User: The target is a polymerase nucleotidyl transferase domain-containing protein from Chloroflexota, possibly only one domain of it, and the starting binder is a nanobody. Residues are numbered sequentially along each chain.

Target sequence: MIGLLSGPGGGMKPCDNITAYQVLVDALAGHFGERLKMVILFGSQSRGEARPDSDHDIFVVIEGLPQDPLARQRAVMAPLLPELLRLPARLSVIAKTPGELLGNLTPLVIDICTDGISLYGQAYFETLPAKVMQALREADLQRRRLAGAWMWMFPILPKKEWSVTWEGYRERG

Starting binder sequence: QVQLQESGGGLVQPGGSLRLSCAASGSISSFDSLGWYRQPPGKQREWVATIDSYGGPSYADSVKGRFAISRDNAKNTVYLQMNDLKPEDTAVYYCNAFALLRESWGQGTQVTVSS

The complexes here are modelled and the verdicts on binding are predictions too; no measured affinity supports any of them.

Take F98R first. F98 sits in CDR3 of the binder, where it packs against P69, L70 and Q73 of the target. Would F98R disrupt binding to the target?

Model: Yes, binding is predicted to be disrupted, and by a large margin, so the parent sequence stays as it is. The model can't place R98 with any confidence, so the contacts F98 made have no dependable replacement. A likely reason is that a charged, flexible side chain is a poor substitute for an aromatic ring against P69 and L70, which offer it no opposite charge.

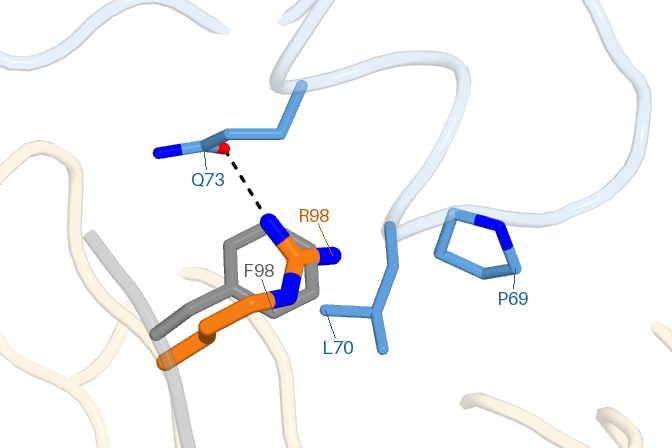
Close-up of F98R, with the old side chain in gray, the new one in orange and target residues P69, L70 and Q73 in blue. These views use one predicted model apiece and draw its polar contacts as dashes; some don't hold up in repeat predictions, and the text doesn't count them.

User: Now a milder change at the same place, joined to a second one: F98I/L100I. L100 is also in CDR3, and it packs on the target's M77 and L91. Is binding to the target enhanced by the F98I/L100I variant?

Model: No, it is predicted to be essentially unaltered, and the parent sequence carries on unchanged. I98 still packs on P69, L70 and Q73. I100 keeps M77 but loses L91, while its backbone gains an H-bond to the target's Q73. Elsewhere, the binder's D52 forms a salt bridge with K96 and its L101 reaches M77. The even result probably reflects one greasy side chain standing in for another at both positions.

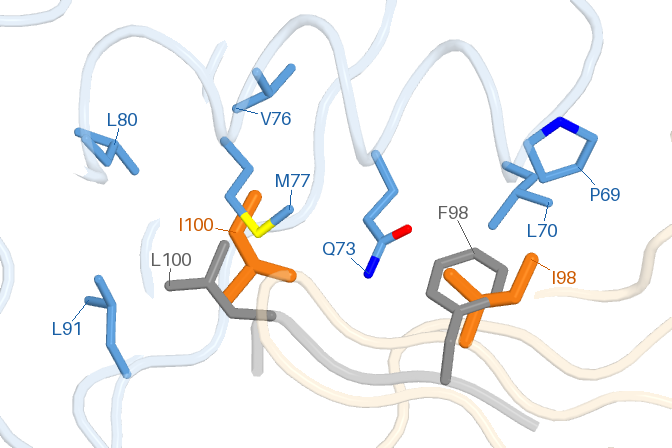
Close-up of F98I and L100I beside target residues P69, L70, Q73, V76, M77, L80 and L91.

User: What about the acids in the first two loops? D32 in CDR1 only grazes S92 and V93 of the target, and D52 in CDR2 only grazes K96. Should D32S/D52S be avoided?

Model: Yes, binding is predicted to drop, so both aspartates stay. Neither serine is placed confidently by the model. The original contacts were slight, so they explain the loss only in part. One plausible factor is charge: D52 lies near the positive K96, and serine can't offer it a negative partner. Since the two swaps came together, the loss can't be assigned to either one.

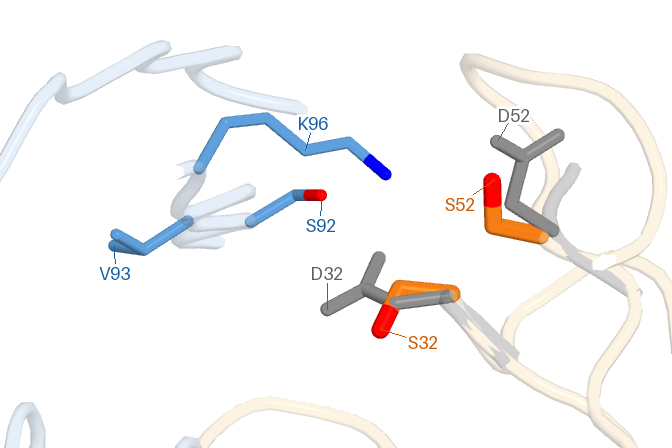
Close-up of D32S and D52S, laid onto the earlier design's pose, beside target residues S92, V93 and K96.

User: Next is L101W, in CDR3. L101 packs on a single target residue, L84. Choose one label for L101W: beneficial, detrimental, or neutral.

Model: Beneficial, by prediction. This variant becomes the new parent sequence. W101 still packs on L84 and now also covers M77, L80 and L81, all on the target's helices. The likely reason is size: a large, mostly nonpolar ring system can bury more of this greasy surface than leucine can. As the only swap made, it can take the credit.

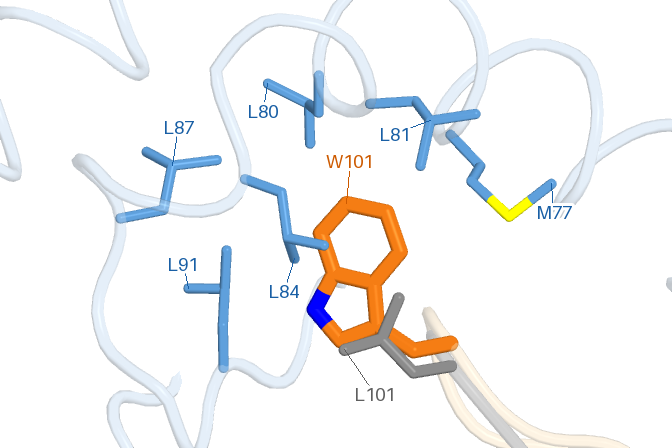
Close-up of L101W beside target residues M77, L80, L81, L84, L87 and L91.

User: With W101 in place, consider S53R in CDR2. S53 has no steady contact with the target. Where does the S53R variant land relative to the running best?

Model: On par, according to the prediction, so the parent sequence keeps S53. R53 does find partners: it forms a salt bridge with the target's D55 and an H-bond to S92. Nearby, the binder's Y54 starts packing on I94 but gives up its H-bond to D111. That lost H-bond may offset some of what the new charge pairing brings, though the contacts alone can't settle it.

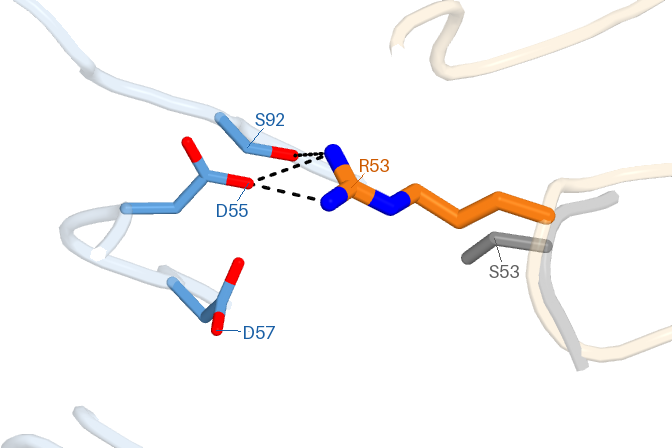
Close-up of S53R beside target residues D55, D57 and S92.

User: Try the same arginine with a partner, then: T50Q/S53R. T50, also in CDR2, packs on the target's P69, and S53 still touches nothing steadily. Evaluate the effect of T50Q/S53R on the affinity of the binder for the target.

Model: Affinity is predicted to increase, and both swaps are carried forward into the parent sequence. Q50 continues to pack on P69. R53 now forms salt bridges with both D55 and D57, a good match of positive charge to a negative patch. Y54 again loses its H-bond to D111. S53R alone came out level, so the arginine by itself doesn't account for the gain. T50Q hasn't been tried alone, which leaves open whether it helps independently or only in combination.

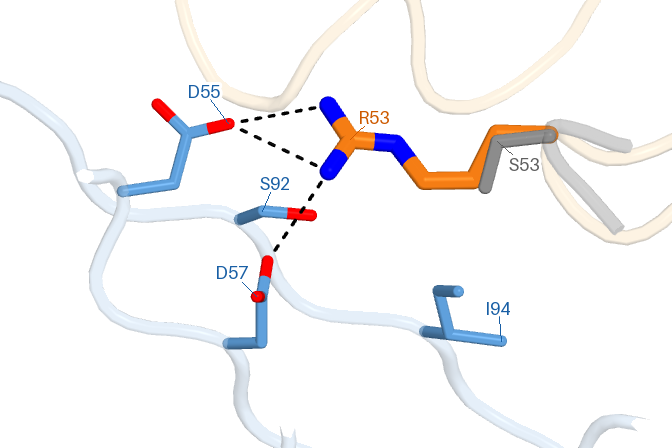
Close-up of S53R, from the T50Q/S53R variant, beside target residues D55, D57, S92 and I94.

User: Now S33I/Y54V. S33 in CDR1 barely meets the target's P69, while Y54 in CDR2 packs on F42, I94 and L108. Would S33I/Y54V disrupt binding to the target?

Model: Yes, the prediction is that binding is disrupted, and the parent sequence keeps S33 and Y54. I33 does pack on P69, more firmly than serine did. V54, however, retains only L108 and lets go of F42 and I94. The probable cause is that valine is too small to span the surface tyrosine covered, although the pairing means I33 can't be cleared of blame.

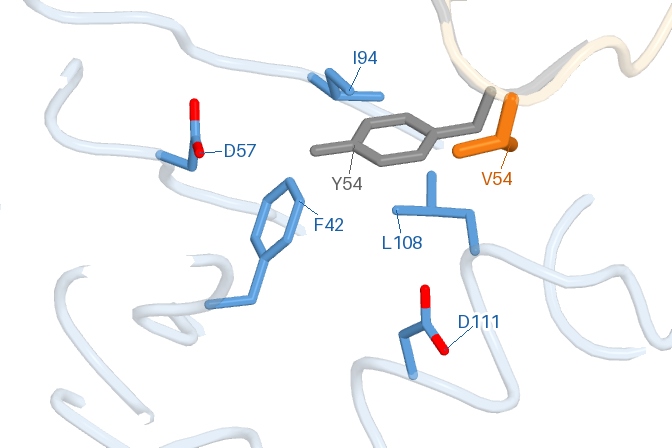
Close-up of Y54V, from the S33I/Y54V variant, beside target residues F42, D57, I94, L108 and D111.

User: Take position 54 the other way, with Y54W/G56S. Y54 touches F42, I94 and L108 as before, and G56, further along CDR2, has no steady target contact. Is binding to the target enhanced by the Y54W/G56S variant?

Model: Yes, it is predicted to be enhanced, and both swaps join the parent sequence. W54 packs on the same three residues, F42, I94 and L108, and S56 just reaches T106 and P107. The binder's D32 loses its packing on S92. Tryptophan's larger aromatic surface may fill this site better than tyrosine's, but the contact list hardly changes, and the two swaps aren't separated.

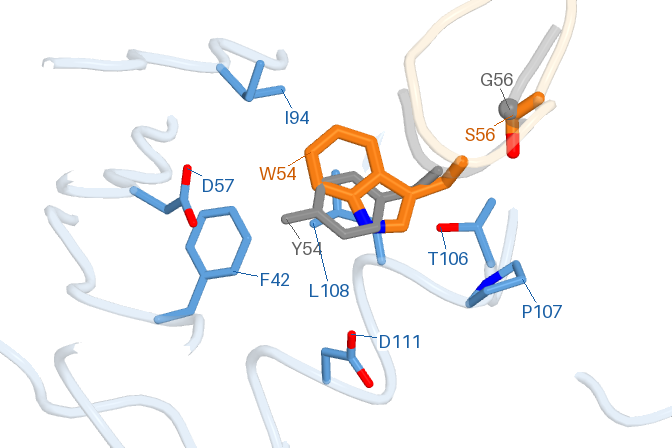
Close-up of Y54W and G56S beside target residues F42, D57, I94, T106, P107, L108 and D111.

User: Back to CDR3, with L100R. In the current parent sequence, L100 packs on the target's M77, L91 and V93. Should L100R be avoided?

Model: Not necessarily; it is predicted to be neutral, and the parent sequence retains L100. R100 gives up M77 and V93 but forms a salt bridge with D55, packs on R90 and L91, and makes a backbone H-bond to Q73. It also sits close to R90, which carries the same charge. Attraction to D55 may roughly balance the repulsion and the lost greasy contacts.

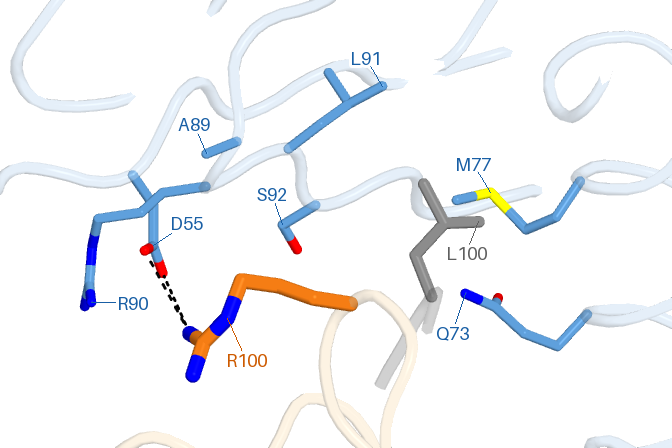
Close-up of L100R beside target residues D55, Q73, M77, A89, R90, L91 and S92.

User: Two quieter CDR3 positions come next, in N96V/A99N. N96 just brushes L70 of the target, and A99 just brushes Q73. Choose one label for N96V/A99N: beneficial, detrimental, or neutral.

Model: Neutral, as far as the prediction goes, so N96 and A99 remain. V96 still only brushes L70, and N99 still only brushes Q73. With such light contact before and after, neither position appears to have much influence here.

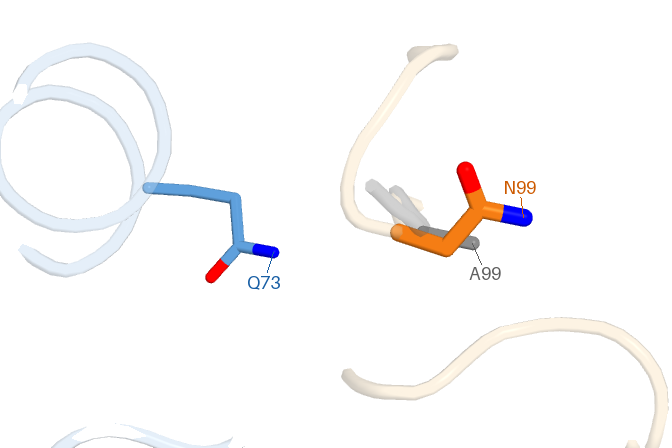
Close-up of A99N, from the N96V/A99N variant, beside target residue Q73.

User: And A99V/L100I? A99 has that same light touch on Q73, while L100 packs on M77, L91 and V93. Where does the A99V/L100I variant land relative to the running best?

Model: On par, by prediction; the parent sequence doesn't change. V99 packs on the target's S92 and makes a backbone H-bond to Q73. I100 keeps all three of leucine's contacts and adds a backbone H-bond to Q73 as well. The binder's W101 also reaches L87 and L91, while its E103 stops packing on L70. The added contacts bring no predicted gain, and the model doesn't show clearly why.

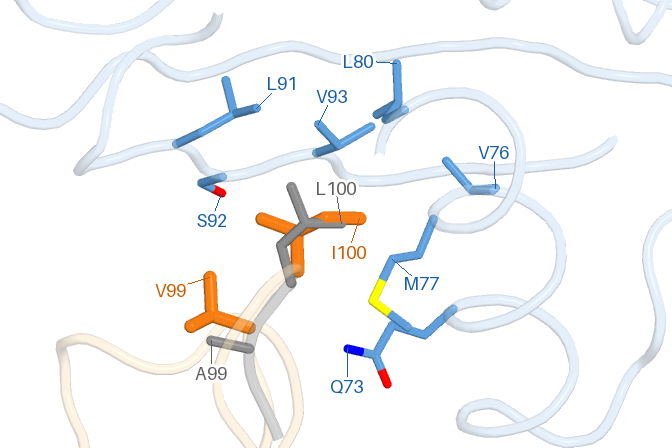
Close-up of A99V and L100I beside target residues Q73, V76, M77, L80, L91, S92 and V93.

User: Return to positions 33 and 54 with S33W/W54M. S33 barely meets P69, and W54 packs on F42, I94 and L108. Evaluate the effect of S33W/W54M on the affinity of the binder for the target.

Model: Affinity is predicted to decrease, so S33 and W54 stay. W33 packs on the target's P69 and L70, but M54 holds only L108. Other binder residues shift too: F98 loses P69 and L70, D32 loses I94, and L100 picks up R90. A reasonable inference is that methionine, lacking an aromatic ring, can't cover the site as tryptophan does. The bulky W33 may also contribute, and this pair can't tell them apart.

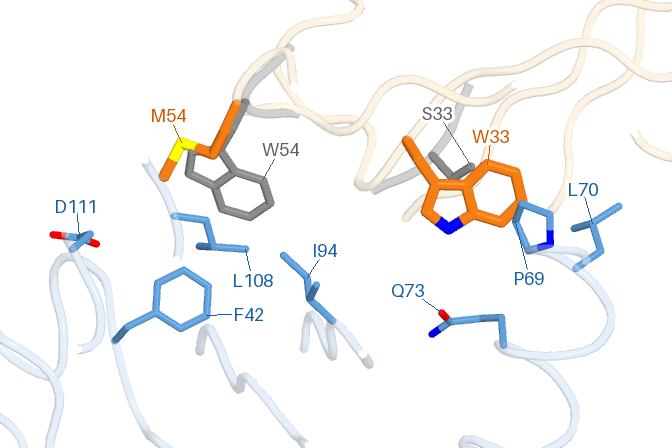
Close-up of S33W and W54M beside target residues F42, P69, L70, Q73, I94, L108 and D111.

User: Now a conservative swap in CDR3, E103D. E103 packs on the target's L70 and forms a salt bridge with R74. Would E103D disrupt binding to the target?

Model: No, binding is predicted to look undisturbed, and the parent sequence keeps E103. D103 maintains the salt bridge with R74 but no longer packs on L70, a contact the binder's N96 takes up instead. Preserving the negative charge opposite R74 is probably what matters most in this exchange.

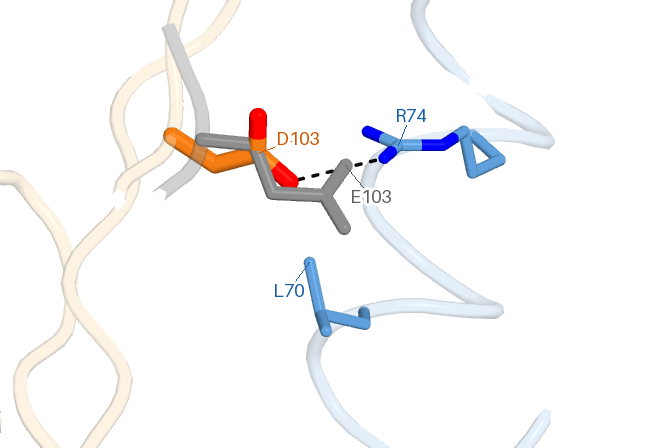
Close-up of E103D beside target residues L70 and R74.

User: What of F98R/L100F? F98 packs on P69, L70 and Q73, and L100 on M77, L91 and V93. Is binding to the target enhanced by the F98R/L100F variant?

Model: No, the prediction has it diminished, and the parent sequence stands. R98 is placed this time, packing on L70 and Q73 but not P69. F100 spreads widely, over Q73, V76, M77, L80, L91 and V93. Even so, Y37 loses its packing on D68 and E103 its packing on L70. F98R was also strongly unfavorable alone in the starting design, so it is the likelier cause, though L100F hasn't been tested without it.

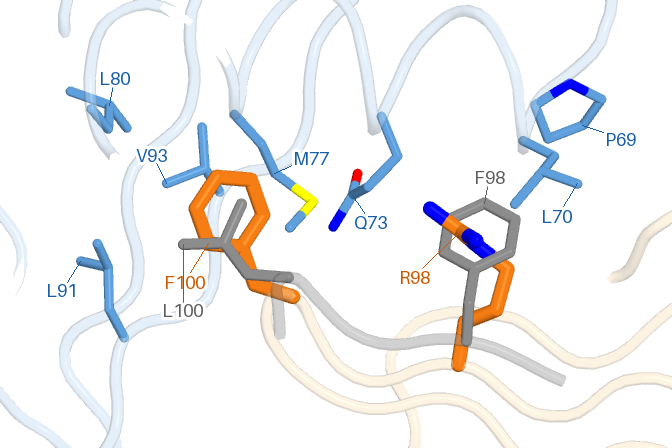
Close-up of F98R and L100F beside target residues P69, L70, Q73, M77, L80, L91 and V93.

User: Then S33V, by itself. S33 has only its faint contact with P69. Should S33V be avoided?

Model: Not necessarily; it is predicted to be neutral, and S33 is retained. V33 touches P69 as faintly as serine did, which fits the lack of any change.

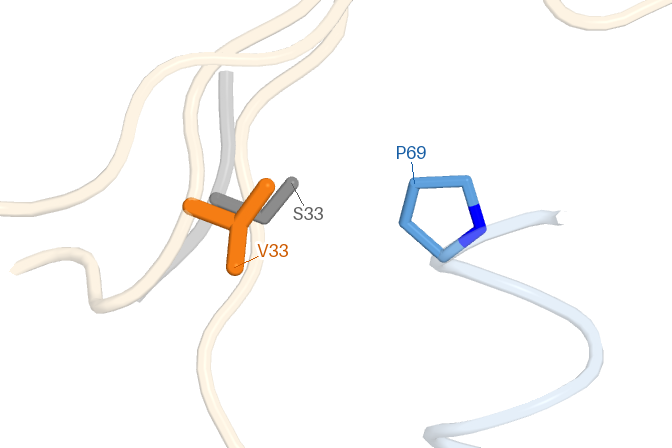
Close-up of S33V beside target residue P69.

User: Which sequence is the overall best, then?

Model: It is the parent sequence as it now stands, carrying L101W, T50Q/S53R and Y54W/G56S. It is predicted to bind far better than the starting design.

Final binder sequence: QVQLQESGGGLVQPGGSLRLSCAASGSISSFDSLGWYRQPPGKQREWVAQIDRWGSPSYADSVKGRFAISRDNAKNTVYLQMNDLKPEDTAVYYCNAFALWRESWGQGTQVTVSS

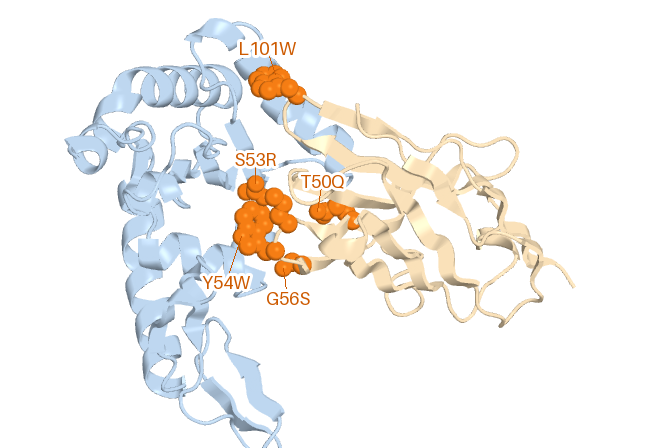
The whole final complex, with the target in pale blue, the binder in pale orange and the side chains that differ from the start as orange spheres.

User: So what does this target want from a binder?

Model: The predictions favor greasy bulk in CDR3 and a broad aromatic in CDR2, framed by well-placed charges. Position 101 favors tryptophan, which covers M77, L80, L81 and L84 on the target. Position 98 needs a nonpolar side chain against P69 and L70: isoleucine is tolerated alongside L100I, whereas arginine is best avoided. Position 100 is more forgiving, since isoleucine and even arginine hold level.

At position 54, a large aromatic suits F42, I94 and L108. Valine and methionine both appear in weaker variants, each alongside a swap at S33. S33V alone is neutral, which points towards position 54 without proving it.

For charge, R53 suits the target's D55 and D57, though its predicted benefit shows only together with Q50. An acid at 103, glutamate or aspartate, answers R74. D32 and D52 are worth keeping, since losing both is unfavorable. The framework residues Y37, W47 and W105 also contact the target, around D68, P69 and L70, but no swap tests them. Positions 96 and 99 seem to offer little leverage.